Nanobody recognition of the toxin RelE

The target is the addiction module toxin RelE from Bacillota.

Target sequence: MVKIANKFDSSNPLTKEMNELVNKFIAGNSNPGVGSKHLFNGVYELRSRNGARVYYRMVDDTMEILGKSDKNTQQKVIDILMKMYD

Starting nanobody, numbered sequentially along the chain: QVQLVESGGRLVQTGGSLRLSCAASGDTFSIVVVGWFRQAPGKEREFVAAIFWSSGSTYYADSVAGRFTISRDNAKNTVALQMNSLKPEDTAIYYCAAWVRLSEYTLKLYWGQGTQVTVSS

Predicted structure:
């Protein structure tokens, strides 16, 4: 698991955001590009209803949640992910 | 690991009803959501219905809303799809699928082998 996934909510699992992400994947026929914004190198950003941004990638049929941000921390988290996965 | 086995697909007349079942086995405590997808010949696989394992919340594609009902059997690790008012365009292989939590931040999608539904005119 990538360390930055816990940076902004280390004591609370991403259950609500995870359910919303899975629901969007189901609605999009399990295609990770539907309902999400592609950032770079297969990394996607999902904006949840509560204003959080969840970052993930798909490796075959496996979803990996890479991190979470709010509007104010979005660019900082994206910069970190770009350094790790670009 | 989770295994999914669909059953109940068969030939039915237009306007008829059919009930599909998906039996889950293995590490079923980690299931997050189970859904049904379908694929007609020459078409892409499409979403039909889903039910979240813990909450019981359900979701349906517009093309089946009001005709199909997804439910979970309280006594077993099974999910059912009740299909009413069937139309020829519902003809497809129906697949059960599940998102399963592998870790705090990792989910895996598992598929069943499919069951054929044929709706004659």
């Amino acid at each position: 698991m990538v360390k930055i996934a816990n940076k902004f909510d280390s004591s609370n699992p991403l259950t609500k955001e995870m359910n919303e992400l899975v629901n969007k994947f189901i609605a999009g026929n399990s295609n990770p590009g539907v309902g999400s914004k592609h950032l770079f190198n297969g990394v996607y950003e999902l904006r949840s209803r509560n204003g959080a941004r969840v970052y993930y990638r798909m490796v075959d049929d496996t979803m990996e949640i890479l991190g979470k941000s709010d509007k104010n921390t979005q660019q900082k988290v994206i910069d970190i992910l770009m350094k790790m996965y670009d | 690991q989770v295994q999914l086995v669909e059953s109940g697909g068969r030939l039915v007349q237009t306007g008829g009803s059919l009930r599909l079942s998906c039996a889950a086995s293995g590490d079923t405590f980690s299931i997050v959501v189970v859904g049904w997808f379908r694929q007609a010949p020459g078409k892409e696989r499409e979403f039909v219905a889903a039910i979240f394992w813990s909450s019981g919340s359900t979701y349906y594609a517009d093309s089946v809303a009001g005709r199909f009902t997804i439910s979970r059997d309280n006594a077993k690790n099974t999910v059912a799809l009740q299909m009413n008012s069937l139309k020829p365009e519902d003809t497809a292989i129906y697949y059960c699928a599940a998102w399963v939590r592998l870790s705090e931040y990792t989910l895996k999608l598992y598929w069943g082998q499919g069951t054929q539904v044929t709706v004659s005119s």

All structures and binding effects described here are computed predictions, not measurements.

The first step is F52E, and the variant is predicted to bind better than the starting design. In CDR2, the phenylalanine lies against target N19 and N23, whereas the glutamate only grazes N23, K24 and A27. This largely polar patch, with its lysine, may suit an acid better than an aromatic ring, although no salt bridge appears. The variant becomes the parent, the design on which further mutations are made.

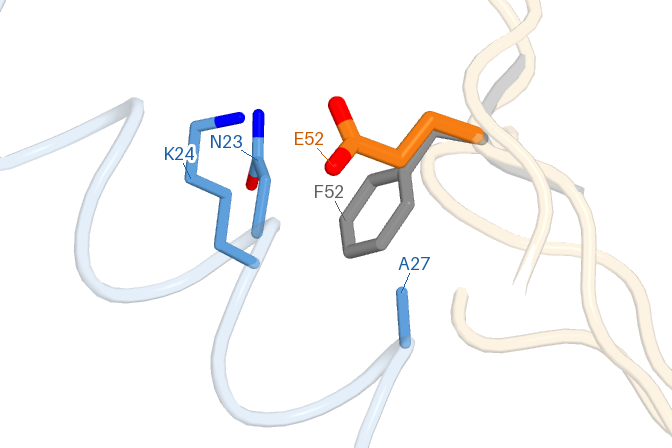
F52E near target N23, K24 and A27, with the old binder laid onto the new pose, the old side chain gray, the new one orange and target residues blue. Each close-up shows one of several predicted models, with close polar atoms joined by dashes; the discussion ignores those that don't recur across predictions.

With Y105R in CDR3, the predicted interaction is essentially undisturbed, and the parent stays. Like tyrosine, arginine hydrogen-bonds to target N6 and pairs its backbone with I65. Its added contacts with target A5 and F8 bring no net benefit, which suggests a tolerant position.

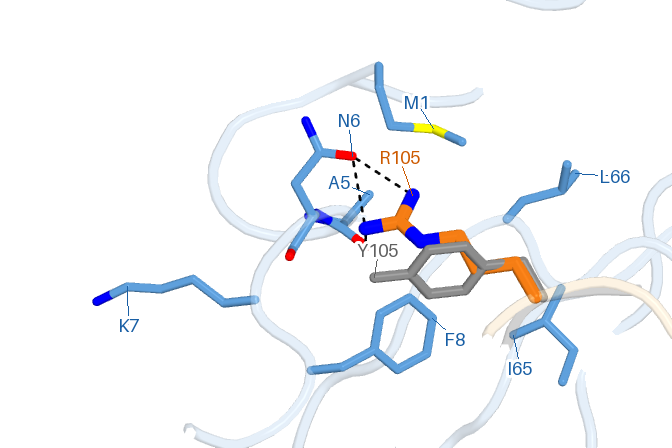
Y105R beside target A5, N6, F8 and I65.

Once Y105P/L107I is introduced into CDR3, the modelled interaction weakens, and the pair is dropped. Backbone bonds to target I65 and M63 survive, but proline loses the hydrogen bond to target N6, and isoleucine no longer reaches V22 or I65. Either loss could matter.

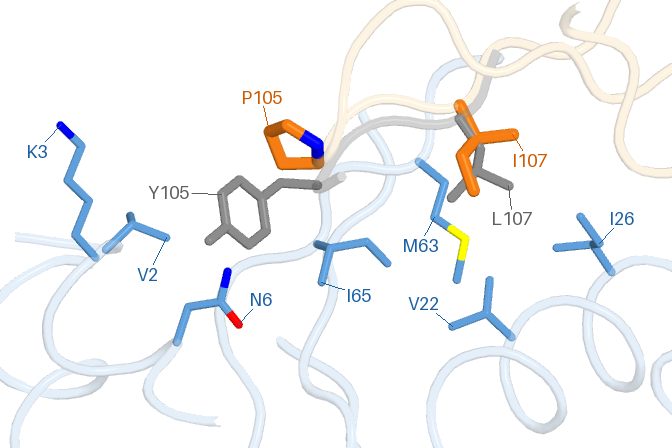
Y105P/L107I among target N6, V22, M63 and I65.

E52Q/Y59K/R101K/T106F reads as a large loss in predicted affinity and is set aside. In CDR2, position 52 loses its charge, and lysine gives up the packing of Y59 against target A27 and G28. New CDR3 contacts, from K101 to target M18 and F106 to target E64, apparently do not compensate.

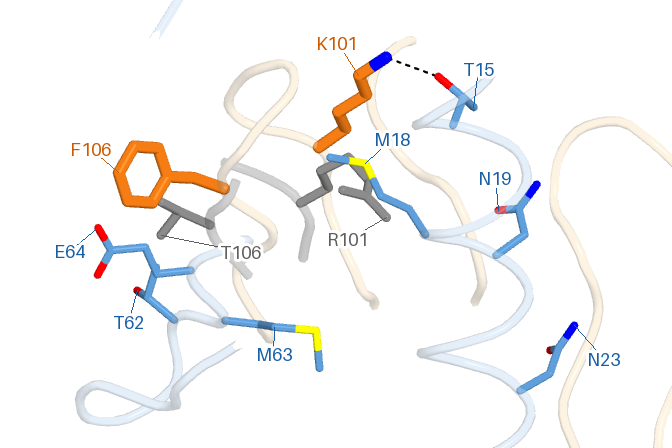
T106F and R101K with target M18, N19, T62 and E64.

Against the target, the V33Y/E52Q/T106N/L107I variant is predicted to perform far worse than the parent. The tyrosine in CDR1 hydrogen-bonds to target N23 and N106 meets target T62, while I107 trades packing on target V22, M63 and I65 for M18. The pose shifts, perhaps to accommodate the tyrosine, and binder F37 and F47 leave target S30.

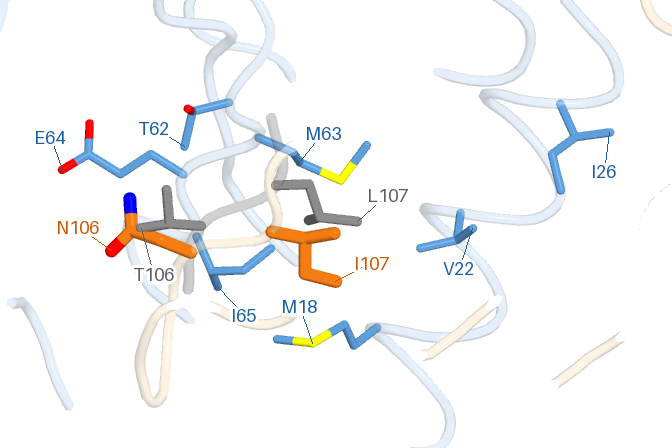
L107I and T106N with target M18, V22, T62 and M63.

Due to V33A/W99Y/E104Q/Y105L, the computed interaction is severely undermined. Alanine keeps little of the valine's contact with target I26 and A27, Y99 in CDR3 lacks the tryptophan's reach to target P32, M58 and M63, and L105 drops the hydrogen bond to target N6. The pose moves, and lost nonpolar packing is a plausible cause of the decline.

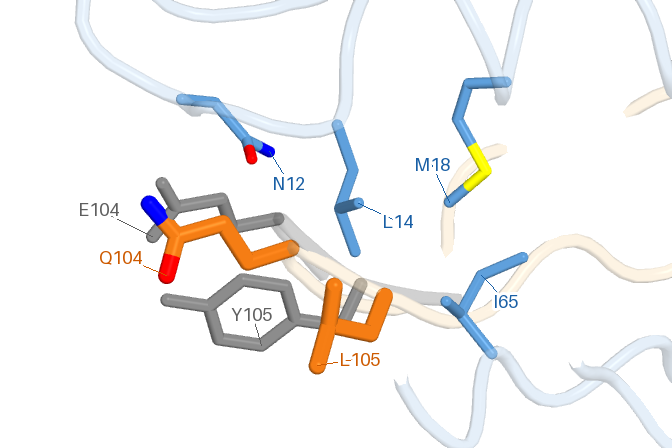
Y105L and E104Q near target N12, L14, M18 and I65, with the old binder laid onto the new pose.

Once Y105D/L109R is introduced, the predicted interaction strengthens, and this variant becomes the parent. Aspartate exchanges the hydrogen bond to target N6 for one to the backbone of M1. Arginine, also in CDR3, keeps the leucine's backbone bond to target D61 and adds a salt bridge to it. Better charge matching is a likely explanation, though neither mutation can take sole credit.

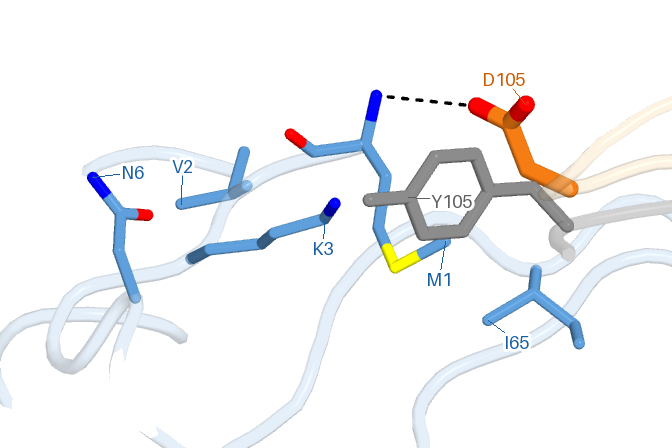
Y105D beside target M1, K3, N6 and I65.

For E52G/E104K/T106R/R109Y, the prediction is a large loss in affinity. The salt bridges from binder E104 to target K3 and from binder R109 to target D61 both vanish, as does the hydrogen bond from binder W111 to D61. Glycine makes no lasting contact. The broken charge pairs probably contribute, and the parent is kept.

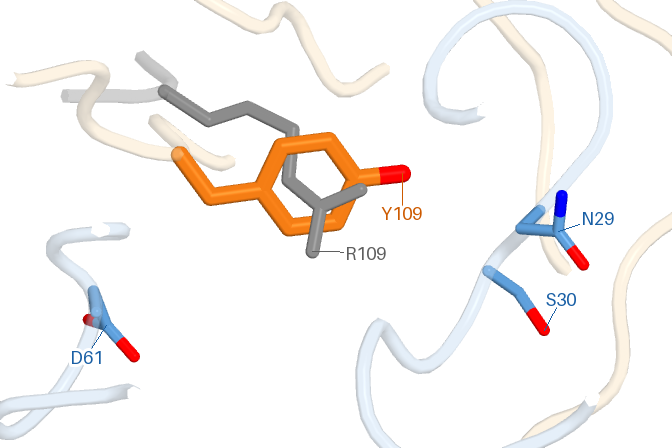
R109Y with target N29, S30 and D61.

The E52D/D105T variant is expected to bind less well than the parent. The shorter acid at 52 gains a hydrogen bond to target N23, while threonine lets go of target M1 and rests on I65. A new hydrogen bond is thus no guarantee of improvement.

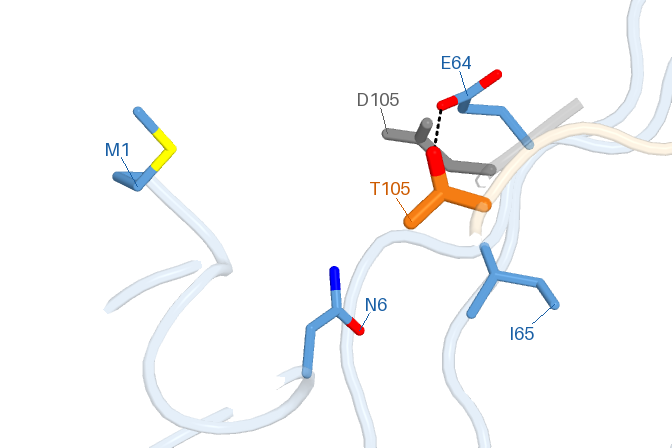
D105T with target M1, N6, E64 and I65.

With E52N/Y59T/D105E/R109T, the predicted interaction is badly undermined. The complex cannot be placed reliably, so contacts offer no explanation, although threonine at 109 could not supply the parent's salt bridge to target D61.

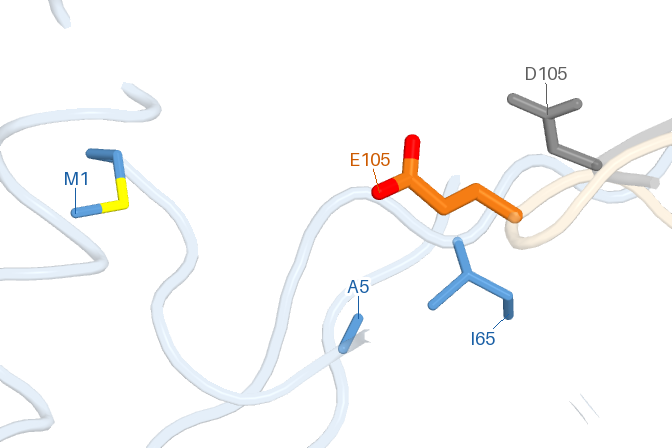
D105E with target M1, A5 and I65.

When W99F/T106I/L107F/R109K enters CDR3, modelled binding weakens sharply. F107 spreads onto target V22 and I26, but F99 retains only packing on I26, losing M58, D61, M63 and a hydrogen bond to the I26 backbone. Despite its charge, K109 forms no salt bridge with target D61. Even conservative exchanges can remove contacts that depend on reach and shape.

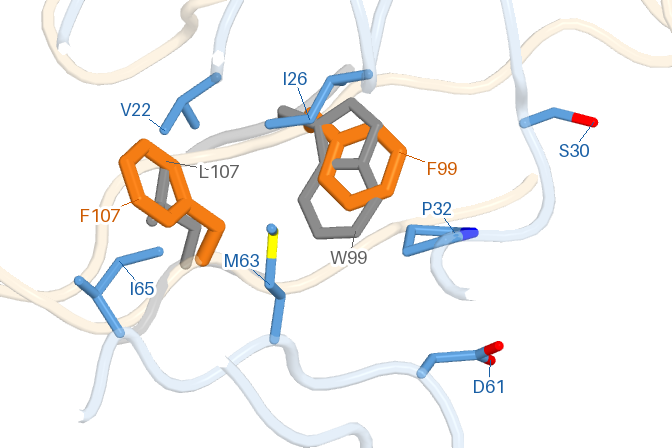
L107F and W99F among target V22, I26, D61, M63 and I65.

T106F alone probably makes no real difference to predicted affinity and is not adopted in this step. Threonine skims the target strand from T62 to E64, and phenylalanine settles against E64. The side chain here seems to contribute little.

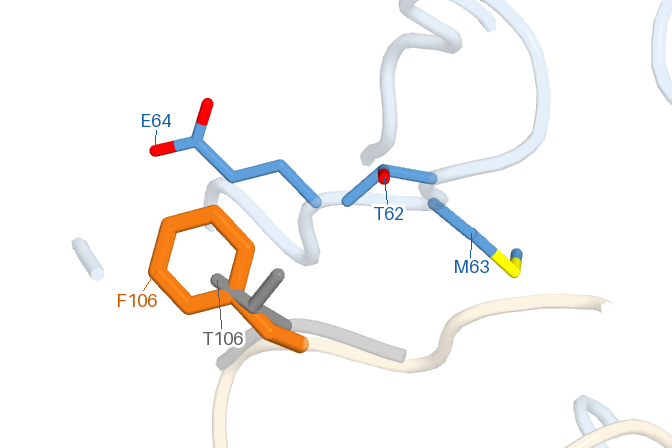
T106F beside target T62, M63 and E64.

Against the target, the Y59W/D105E variant is computed to perform on par with the parent, which stays. Tryptophan extends the contact at target A27 to K24, while glutamate loses target M1 but keeps the backbone pairing with I65. The effects may be small or may cancel.

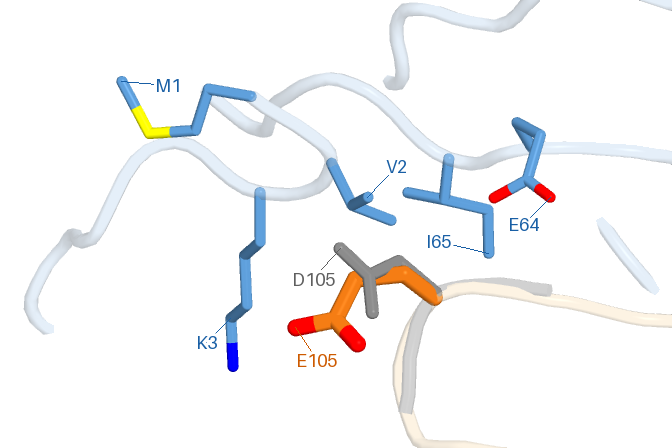
D105E near target M1, K3 and I65.

Due to W99E, the predicted interaction is greatly weakened. Glutamate still touches target I26 but gives up the hydrogen bond to its backbone and the packing on M58, D61 and M63. Binder R109 also loses its salt bridge to target D61. This single mutation shows the importance of W99, probably because a small acid covers the methionines poorly and sits unfavorably near D61.

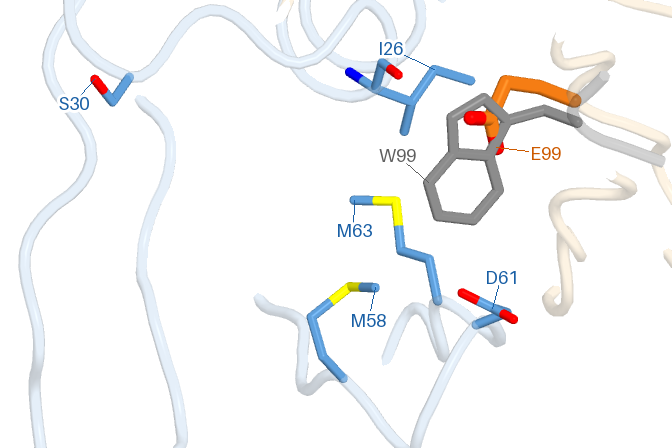
W99E among target I26, M58, D61 and M63.

Once V33H/W99V/D105N/L107N is introduced, computed binding falls steeply. Valine at 99 reaches only target I26, N107 stops packing on target M63 and I65, and N105 loses the hydrogen bond to target M1. Histidine trades target I26 for N23. The loss of hydrophobic bulk from CDR3 is a likely contributor.

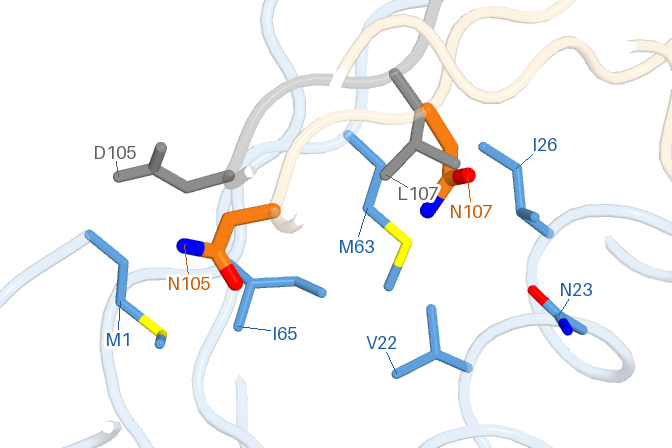
L107N and D105N with target M1, I26, M63 and I65.

Y59L/E104W/T106H/K108V amounts to a loss in predicted affinity and is not kept. Leucine preserves the contact with target A27, and histidine and valine lean on target E64 and T62, respectively. Tryptophan finds target N6, P13 and L14, but this packing may not repay the lost salt bridge between binder E104 and target K3.

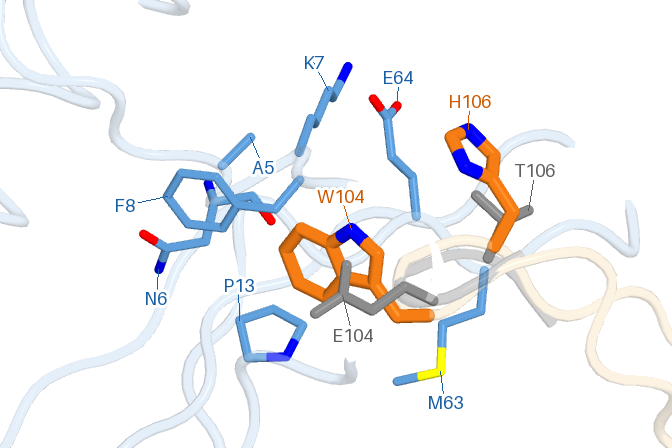
E104W and T106H near target N6, P13, M63 and E64, with the old binder laid onto the new pose.

The F29S/V32Q/V33T/T106F variant is predicted to outperform the parent and replaces it. In CDR1, threonine keeps the valine's packing on target I26 and A27 and adds a hydrogen bond to the I26 backbone. Binder position 32 still touches I26, position 29 has no lasting contact, and W99 gains a hydrogen bond to target S30. F106 again meets target E64. Since T106F alone is neutral, the gain probably involves the CDR1 mutations, though none is tested separately.

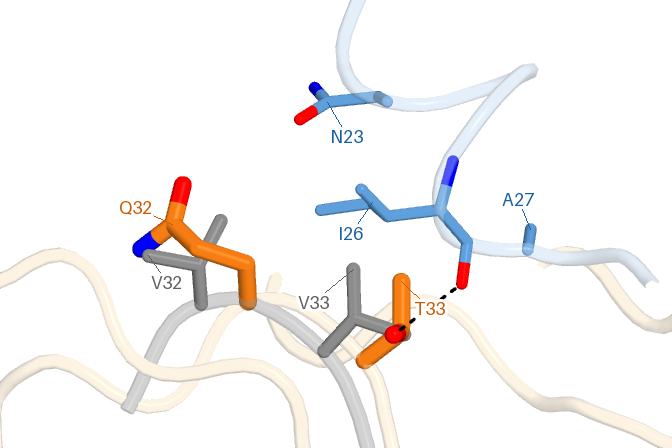
V33T and V32Q beside target N23, I26 and A27.

With E52R/R109L, the modelled interaction is strongly undermined, and the parent stands. Leucine keeps the backbone bond to target D61 but cannot form the salt bridge, and binder W99 loses target S30. Arginine at 52 lies on target N23, where the neighboring K24 may repel it.

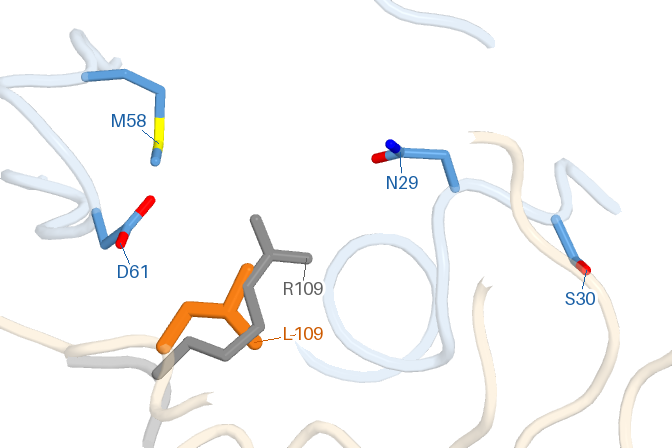
R109L with target N29, S30, M58 and D61.

The best design overall carries F29S/V32Q/V33T/F52E/Y105D/T106F/L109R. It is predicted to bind far better than the starting nanobody, and its interface is modelled with confidence.

Final sequence: QVQLVESGGRLVQTGGSLRLSCAASGDTSSIQTVGWFRQAPGKEREFVAAIEWSSGSTYYADSVAGRFTISRDNAKNTVALQMNSLKPEDTAIYYCAAWVRLSEDFLKRYWGQGTQVTVSS

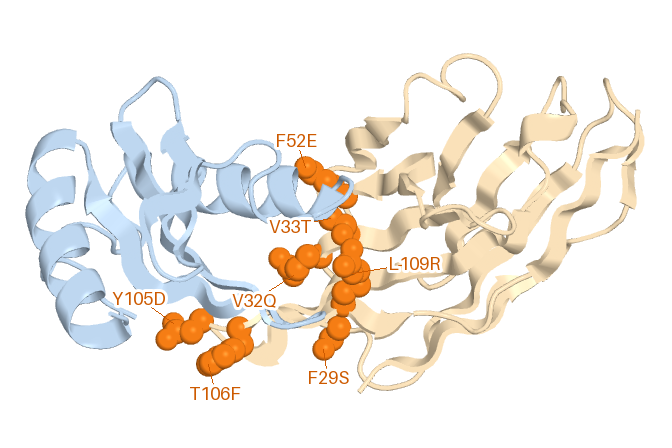
The whole final complex, with the target pale blue, the binder pale orange and side chains that differ from the start as orange spheres.

The predictions favor a binder whose CDR3 runs along the target's strand, with the backbones of positions 105, 107 and 109 bonded to target I65, M63 and D61. The clearest side-chain preference is for tryptophan at 99, covering target I26, M58 and M63. Evidence from combined mutations also supports leucine at 107 against target M63 and I65, glutamate at 104 opposite target K3, and arginine at 109 opposite target D61. Binder positions 105 and 106 allow more variety, with aspartate at 105 able to engage target M1.

Against the target helix bearing I26 and A27, the predictions favor a compact residue such as threonine at binder position 33, glutamate at 52 and probably an aromatic ring at 59, while framework F37 and F47 cover the adjoining target loop at N29. The changes to avoid are shrinking W99, breaking the salt bridges, and giving up the packing of L107 for new contacts elsewhere.